The starting design is an antibody Fv modelled against a PadR family transcriptional regulator from Acidobacteriota. Its heavy chain rests on the target's strands, while its light chain spans both strands and helical surface.

Target: MATNESDLVQGTLDVLILKALALQELHGMGISRRIGQMTNGAFDVKPGSLFPALHRMEEAGWLTSNWGQAETNRRAKFYALTKTGRKQLRTETERWARISFAMGAALGIGQEAL

Starting design: VH: EVQLQESGPSLVKPSQTLSLTCSVTGDSVSSKAWSWIRKFPGNKLEYMGYILSSGSTGYHPSLKSRISITRDTSKNQHYLQLSSVTTEDTATYYCANPGLDYWGEGTLVTVSA VL: DIVLTQSPATLSVTPGDSVSLSCRASQSVEVLLHWYQQKSHESPRLLIKYATVRLSGIPSRFSGSGSGTDFTLSINSVETEDFGMYFCQQDYGNIPTFGGGTKLEIK

Folding the sequences together gives this model.
Amino acid sequence: MATNESDLVQGTLDVLILKALALQELHGMGISRRIGQMTNGAFDVKPGSLFPALHRMEEAGWLTSNWGQAETNRRAKFYALTKTGRKQLRTETERWARISFAMGAALGIGQEAL
Amino acid sequence: EVQLQESGPSLVKPSQTLSLTCSVTGDSVSSKAWSWIRKFPGNKLEYMGYILSSGSTGYHPSLKSRISITRDTSKNQHYLQLSSVTTEDTATYYCANPGLDYWGEGTLVTVSA
Amino acid sequence: DIVLTQSPATLSVTPGDSVSLSCRASQSVEVLLHWYQQKSHESPRLLIKYATVRLSGIPSRFSGSGSGTDFTLSINSVETEDFGMYFCQQDYGNIPTFGGGTKLEIK
């Protein structure tokens, strides 16, 4: 079931973007497509949420960008993680692991693996 | 910080080739992409084309037969050539990055007999 | 070509007034619409990216809104330094295009 990006907490989108870029640089629509793939279609990130987040994350020093040609021969801005961006991904991954465990305990879900 | 400075002739005769230079300081011309834009006397802006770090170019369709954008890494410059000019090519010419985040000061080129 | 139509062509105001400048695209450009200011004898200055994102150093009285085909640049309480030309620019198509501009002038 696809979730509208308006339902995302802002920090959730940032983590998904960082993860999408972990193995390769991508342009904006490539990032959106990768997030959809990683989440089995649960998130369909729209340009209106995506591009402002990319801009903010580049200003934070987590991403760098360079202009190149996309698969369609159009010029496009490609994004890649910086060293700081990779550290942020690790930090956010650890934070979400703690949140998932704490929420699972509080809500009584996901703790009864057999 | 990156600085862009356009230079070239201020007057060109019809049918000649307009040649402009953009000098780049604070960055490498070969590691980035660069573009040319012009502003006509009526305040109309036209994106003319770009050159990518790979050397690949893209041009406005209306200029494709007359435009060439090139670069010289040893001088840290990129260039605009526009052939067969007419009085309709009179404009202020700017160089900029492709995202148009930062622009040179611009240089006015008048095409007149 | 994606055509951007700006209106009005000229907007005459007194400092302190609040104004809205319109940019309409001939087809959807999603949020890939940017706003520039150009004062006399200066190069264009980027104000707003992606329809709504104000760049660092741009006064908070400037704001952008819209998506798709209809976009607005708003200036809350115009100051004397704000007079000049304003352009929208799309980055959705193969080649960027600009609107015809709105001149903001003193009444």
């Amino acid at each position: 079931m696809a979730t509208n990006e308006s339902d995302l907490v802002q920090g959730t989108l940032d983590v998904l973007i960082l993860k999408a870029l972990a193995l390769q640089e991508l342009h904006g629509m490539g990032i959106s497509r990768r997030i959809g793939q990683m989440t089995n279609g649960a998130f369909d990130v729209k340009p209106g949420s995506l591009f402002p987040a990319l801009h903010r994350m580049e200003e934070a020093g987590w991403l760098t960008s360079n202009w190149g040609q996309a698969e369609t021969n159009r010029r496009a801005k490609f994004y890649a993680l910086t060293k700081t961006g990779r550290k942020q991904l690790r930090t956010e991954t650890e934070r979400w692991a703690r949140i998932s465990f704490a929420m699972g305990a509080a809500l009584g879900i996901g703790q009864e693996a057999l | 910080e990156v600085q862009l400075q356009e230079s070239g002739p201020s007057l060109v005769k019809p049918s000649q080739t307009l040649s402009l230079t953009c000098s780049v300081t604070g960055d490498s011309v070969s590691s980035k992409a660069w573009s040319w834009i012009r502003k006509f006397p009526g305040n109309k802006l036209e994106y003319m084309g770009y050159i990518l770090s790979s050397g690949s170019t893209g041009y406005h369709p209306s200029l494709k037969s007359r435009i060439s954008i090139t670069r010289d890494t040893s001088k840290n410059q990129h260039y605009l050539q526009l052939s067969s000019v007419t009085t309709e090519d009179t404009a202020t010419y700017y160089c900029a990055n492709p995202g148009l985040d930062y622009w040179g000061e611009g240089t006015l080129v008048t095409v007149s007999a | 070509d994606i055509v951007l139509t700006q209106s009005p062509a000229t907007l005459s105001v007194t400092p302190g007034d609040s104004v809205s400048l319109s940019c309409r695209a001939s087809q959807s450009v999603e949020v890939l619409l940017h706003w520039y200011q150009q004062k006399s004898h200066e190069s264009p200055r980027l104000l707003i990216k992606y329809a709504t994102v104000r760049l660092s150093g741009i006064p908070s009285r400037f704001s952008g809104s819209g998506s798709g085909t209809d976009f607005t640049l708003s200036i809350n309480s115009v100051e004397t330094e704000d007079f000049g030309m304003y352009f929208c620019q799309q980055d959705y198509g193969n080649i960027p295009t600009f609107g015809g501009g709105t001149k903001l002038e003193i009444k």

Numbering runs sequentially along each chain, not by an antibody scheme. The heavy loops gather around target Trp67, light CDR-L1 and CDR-L2 cover the stretch from target Pro47 to His55, and CDR-L3 meets target Arg74 and Arg75. All structures are predicted, and each outcome comes from comparing computed interfaces rather than from measurement.

## Heavy Ser56 and light Asp91

The first variant changes heavy serine 56 to tyrosine and light aspartate 91 to glutamine. The serine grazes target Gln69, and the aspartate forms a salt bridge with target Arg75. Predicted affinity falls sharply against the parent, the best design so far. No reliable pose emerges, possibly because glutamine lacks the bridging charge.

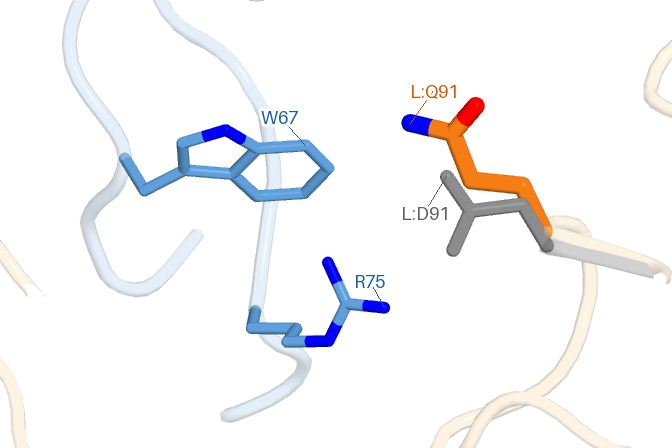
Light aspartate 91 to glutamine is overlaid on the parent's pose near target Trp67 and Arg75, with the old side chain gray, the new orange and target residues blue. Dashes in these pictures mark polar contacts in a single prediction; the text follows the consensus of the predictions, so the two can differ.

## Heavy Gly99 and light Tyr50

Heavy glycine 99 to methionine alters a faint contact with target Trp67, and light tyrosine 50 to histidine replaces a ring lying against target Phe51 and His55. The fall in predicted affinity is large, and the placement is uncertain. Crowding by methionine or poorer packing by histidine could be responsible.

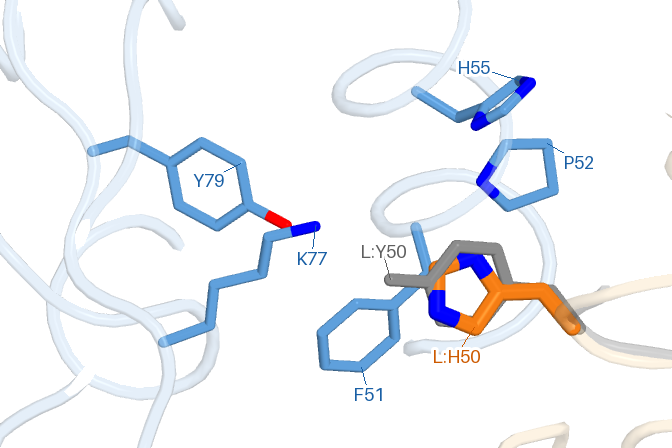
Light tyrosine 50 to histidine is overlaid on the parent's pose beside target Phe51 and His55.

## Light Leu32 and Asp91

Light leucine 32 to valine and light aspartate 91 to serine shorten the partners of target Phe51 and Arg75, respectively. Predicted affinity drops steeply. With no dependable structure, lost packing and lost charge are both plausible causes.

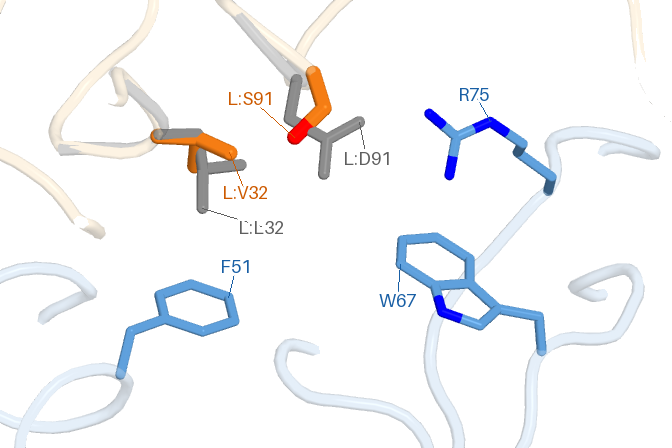
Light leucine 32 to valine and aspartate 91 to serine appear on the parent's pose with target Phe51 and Arg75.

## Asparagines at light 32 and 91

The same contacts, with target Phe51 and Arg75, are altered by light leucine 32 to asparagine and light aspartate 91 to asparagine. Predicted affinity again falls far, leaving the pose unresolved. Asparagine keeps aspartate's shape without its charge, and probably suits an aromatic face less well than leucine.

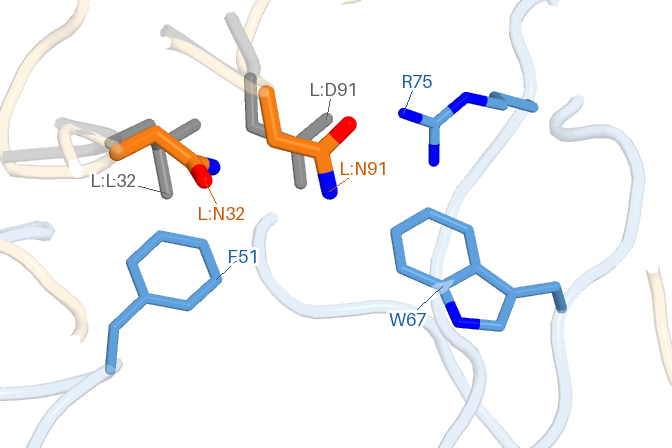
Light leucine 32 and aspartate 91, each changed to asparagine, appear on the parent's pose with target Phe51 and Arg75.

## Light Tyr50 and Tyr92

Light tyrosine 50 to isoleucine accompanies light tyrosine 92 to phenylalanine. The former tyrosine covers target Phe51 and His55, and the latter's backbone hydrogen-bonds to target Arg74. Predicted affinity falls heavily, without a trustworthy pose. Since phenylalanine could keep a backbone bond, losing the ring at position 50 seems the likelier cause.

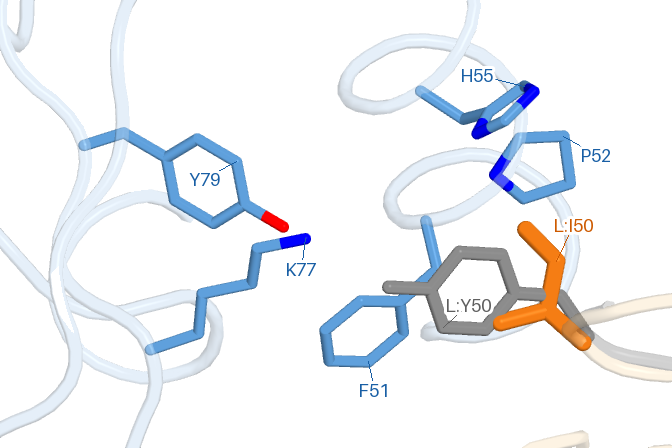
Light tyrosine 50 to isoleucine is superimposed on the parent's pose near target Phe51 and His55.

## Light Asp91 and Asn94

Light aspartate 91 to asparagine changes the partner of target Arg75, while light asparagine 94 to arginine changes a residue resting on target Arg74. A large fall in predicted affinity follows. The geometry is uncertain, but a more positive loop would plausibly repel these arginines.

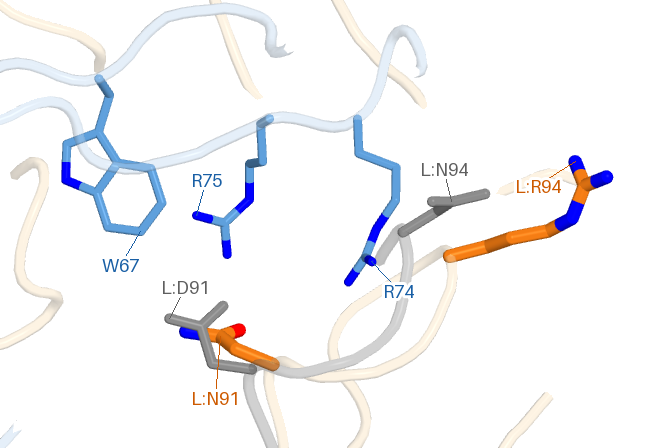
Light aspartate 91 to asparagine and asparagine 94 to arginine appear on the parent's pose with target Arg74 and Arg75.

## Heavy Tyr50 and light Asn94

Heavy tyrosine 50 to glutamine and light asparagine 94 to threonine replace residues lying against target Arg75 and Arg74, respectively. Predicted affinity falls far below the parent's, and the complex cannot be placed reliably. Target Arg75 may need the tyrosine's flat support, though either replacement could matter.

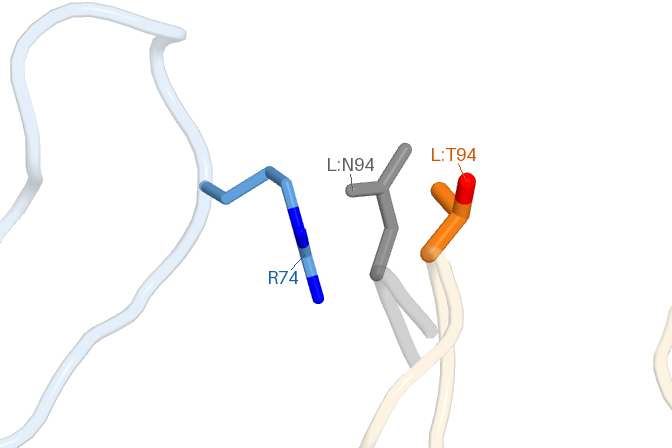
Light asparagine 94 to threonine is overlaid on the parent's pose beside target Arg74.

## Light Ala51 and Leu55

This variant changes light alanine 51 to glycine and light leucine 55 to glutamate. The alanine has no lasting target contact, and the leucine brushes target His55. Predicted affinity falls sharply, with no settled pose. Such sparse contacts do not explain the loss.

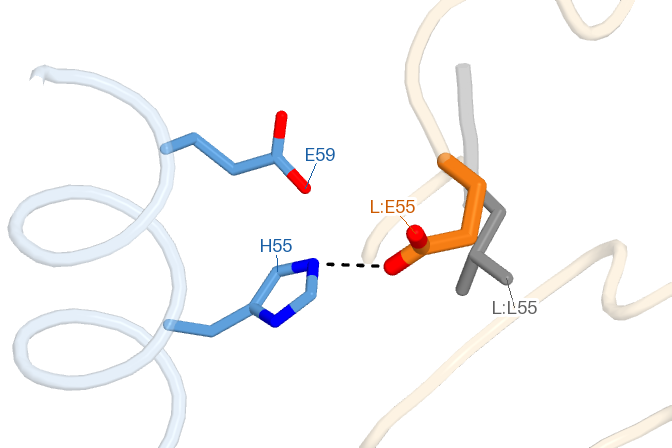
Light leucine 55 to glutamate is shown with target His55 and Glu59.

## Heavy Ser56 and Gly99

Heavy serine 56 to alanine and heavy glycine 99 to aspartate alter residues that skim target Gln69 and Trp67, respectively. Predicted affinity rises greatly, and this variant becomes the parent. Heavy Ala56 remains peripheral, whereas heavy Asp99 hydrogen-bonds to target Trp67 and forms a salt bridge with target Lys77. These bonds offer a likely explanation, although neither replacement is tested alone.

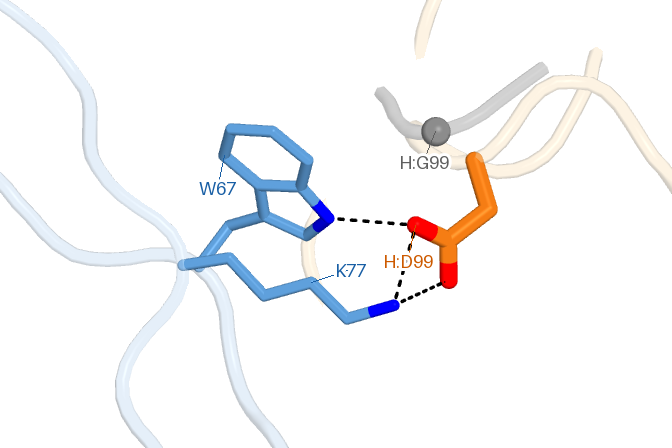
Heavy glycine 99 to aspartate is shown with target Trp67 and Lys77.

## Heavy Ala33 and Asp99

Heavy alanine 33 to serine, at the edge of target Trp67, is paired with heavy aspartate 99 to asparagine, at the link to target Trp67 and Lys77. Predicted affinity falls. Asparagine hydrogen-bonds to both residues but loses the salt bridge, suggesting that charge matters here. The serine's contact stays marginal.

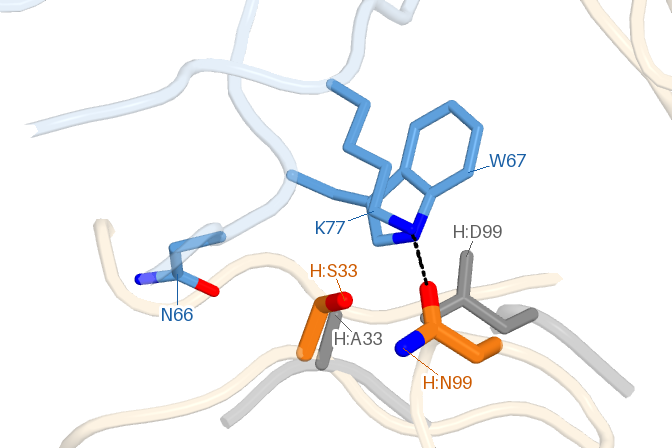
Heavy alanine 33 to serine and aspartate 99 to asparagine appear with target Asn66, Trp67 and Lys77.

## Light Asp91 and Tyr92

Light aspartate 91 to leucine comes with light tyrosine 92 to asparagine. In this parent, the aspartate touches target Trp67 and pairs with Arg75, while the tyrosine grazes target Arg74. Predicted affinity falls steeply. Leucine finds no stable partner, and new backbone bonds from light Asn92 and Asn94 to target Arg74 and Arg75 apparently cannot offset the missing salt bridge.

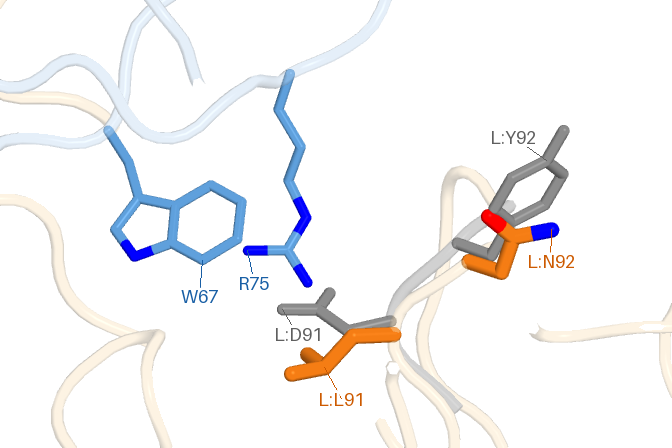
Light aspartate 91 to leucine and tyrosine 92 to asparagine appear with target Trp67 and Arg75.

## Heavy Leu52 and light Glu30

Heavy leucine 52 to phenylalanine enlarges the residue covering target Trp67, Gly68 and Gln69, and light glutamate 30 to aspartate shortens one against target Pro47. Predicted affinity is essentially unchanged, so the parent stays. Both keep their contacts, and phenylalanine also reaches target Arg75, perhaps balancing light Asn94's lost packing against target Arg74.

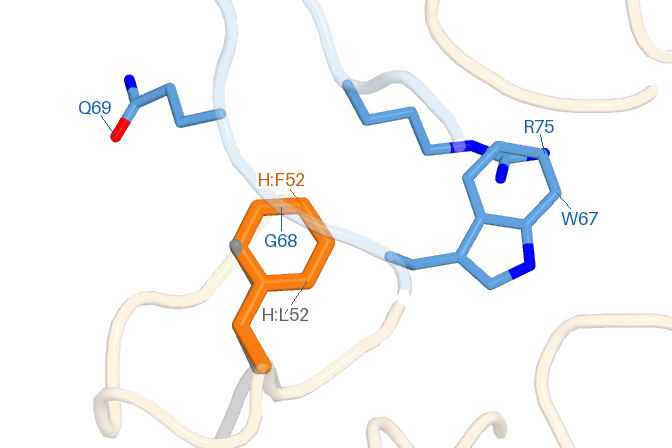
Heavy leucine 52 to phenylalanine is shown with target Trp67, Gly68, Gln69 and Arg75.

## Heavy Leu52 and light Leu55

Heavy leucine 52 to proline alters the same cover over target Trp67 to Gln69, while light leucine 55 to glutamate revisits the margin of target His55. Predicted affinity falls greatly. Proline retains only a trace of contact with Trp67, and glutamate hydrogen-bonds to His55 but approaches target Glu59. Lost packing and charge repulsion may both contribute, the latter also fitting the earlier glutamate variant.

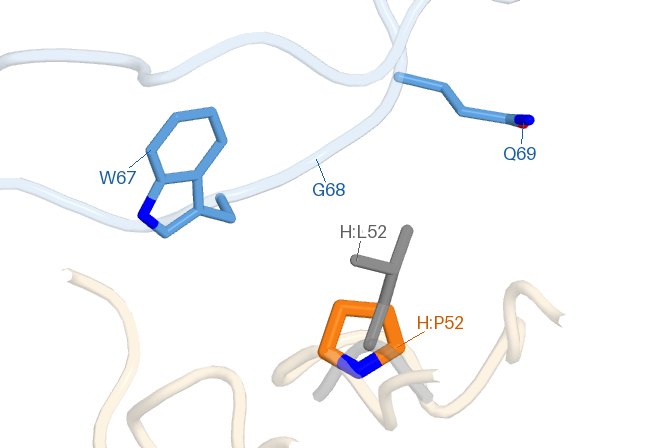
Heavy leucine 52 to proline is shown with target Trp67, Gly68 and Gln69.

## Tyr50 in both chains

Heavy tyrosine 50 to arginine and light tyrosine 50 to leucine replace the rings against target Arg75 and against target Phe51 and His55. Predicted affinity drops sharply, and no credible pose remains. Arginine may repel Arg75, and leucine may cover the aromatic patch poorly.

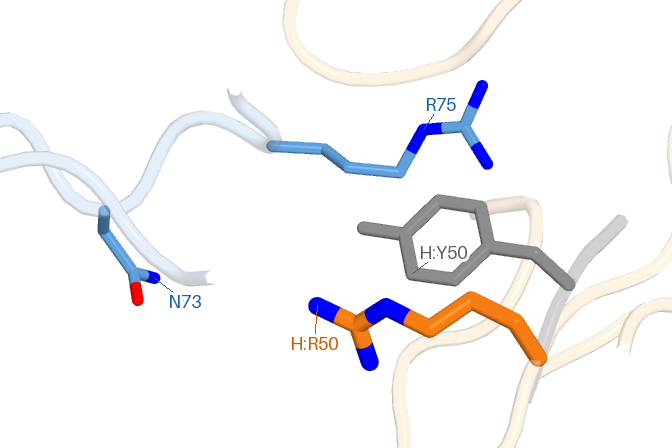
Heavy tyrosine 50 to arginine is shown with target Asn73 and Arg75.

## Light Leu32 and Gly93

Light leucine 32 to methionine changes a contact with target Phe51, and light glycine 93 to alanine changes a residue with no consistent partner. Predicted affinity rises, and both replacements carry forward. Methionine stays against Phe51, alanine brushes target Arg74, and light Asn94 gains a backbone hydrogen bond to target Arg75. A more adaptable side chain or a stiffer loop could account for the gain.

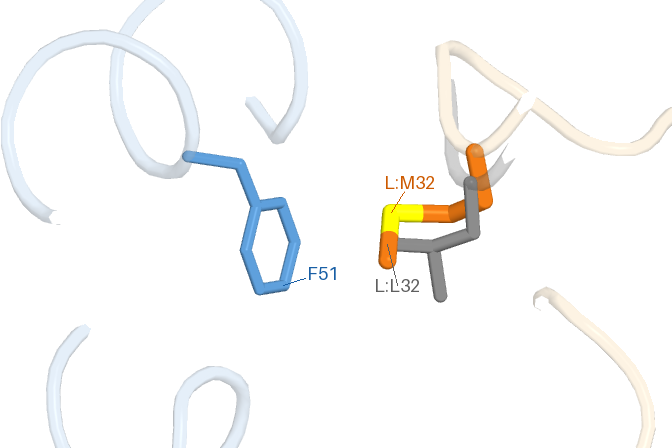
Light leucine 32 to methionine is shown with target Phe51.

## Heavy Lys32 and Pro98

Heavy lysine 32 to arginine joins heavy proline 98 to glutamate. The lysine just reaches target Asn66, and the proline lies against target Trp67. Predicted affinity rises, and both are kept. Arginine hydrogen-bonds to the backbone of target Ser65, while glutamate preserves the Trp67 contact and adds a salt bridge to target Arg75. The backbone of heavy Ser31 also bonds to target Asn66. Either replacement may help anchor the strands.

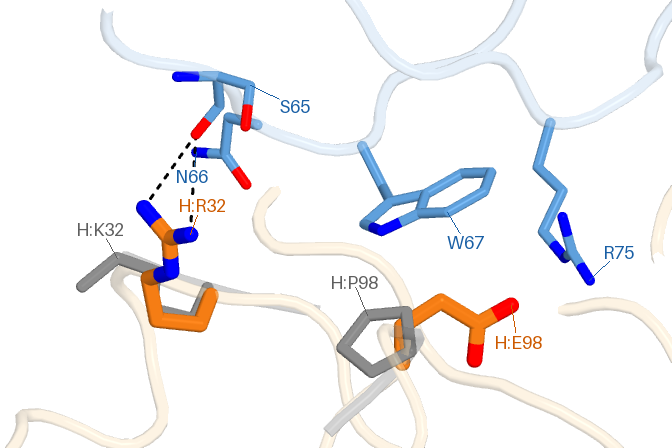
Heavy lysine 32 to arginine and proline 98 to glutamate appear with target Ser65, Asn66, Trp67 and Arg75.

## The resulting design

This last variant is the best overall, with a confidently modelled interface and predicted affinity far above the start. It carries heavy Arg32, Ala56, Glu98 and Asp99, and light Met32 and Ala93.

Final design: VH: EVQLQESGPSLVKPSQTLSLTCSVTGDSVSSRAWSWIRKFPGNKLEYMGYILSSGATGYHPSLKSRISITRDTSKNQHYLQLSSVTTEDTATYYCANEDLDYWGEGTLVTVSA VL: DIVLTQSPATLSVTPGDSVSLSCRASQSVEVMLHWYQQKSHESPRLLIKYATVRLSGIPSRFSGSGSGTDFTLSINSVETEDFGMYFCQQDYANIPTFGGGTKLEIK

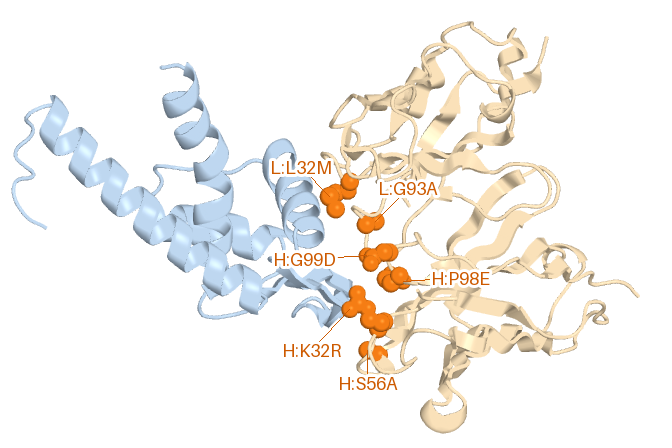
The final complex shows the target in pale blue, the binder in pale orange, and side chains that differ from the start as orange spheres.

The predictions favor acidic side chains facing the target's basic strands: light Asp91 and heavy Glu98 for target Arg75, and heavy Asp99 for target Lys77 and Trp67. Around these they favor tyrosine at position 50 of both chains, leucine or phenylalanine at heavy 52, and a long hydrophobic residue at light 32 against target Phe51. Because replacements come in pairs, each preference remains an inference. The changes to avoid are neutralizing light 91 or heavy 99, removing either Tyr50, putting proline at heavy 52, and placing an acid at light 55 near target Glu59.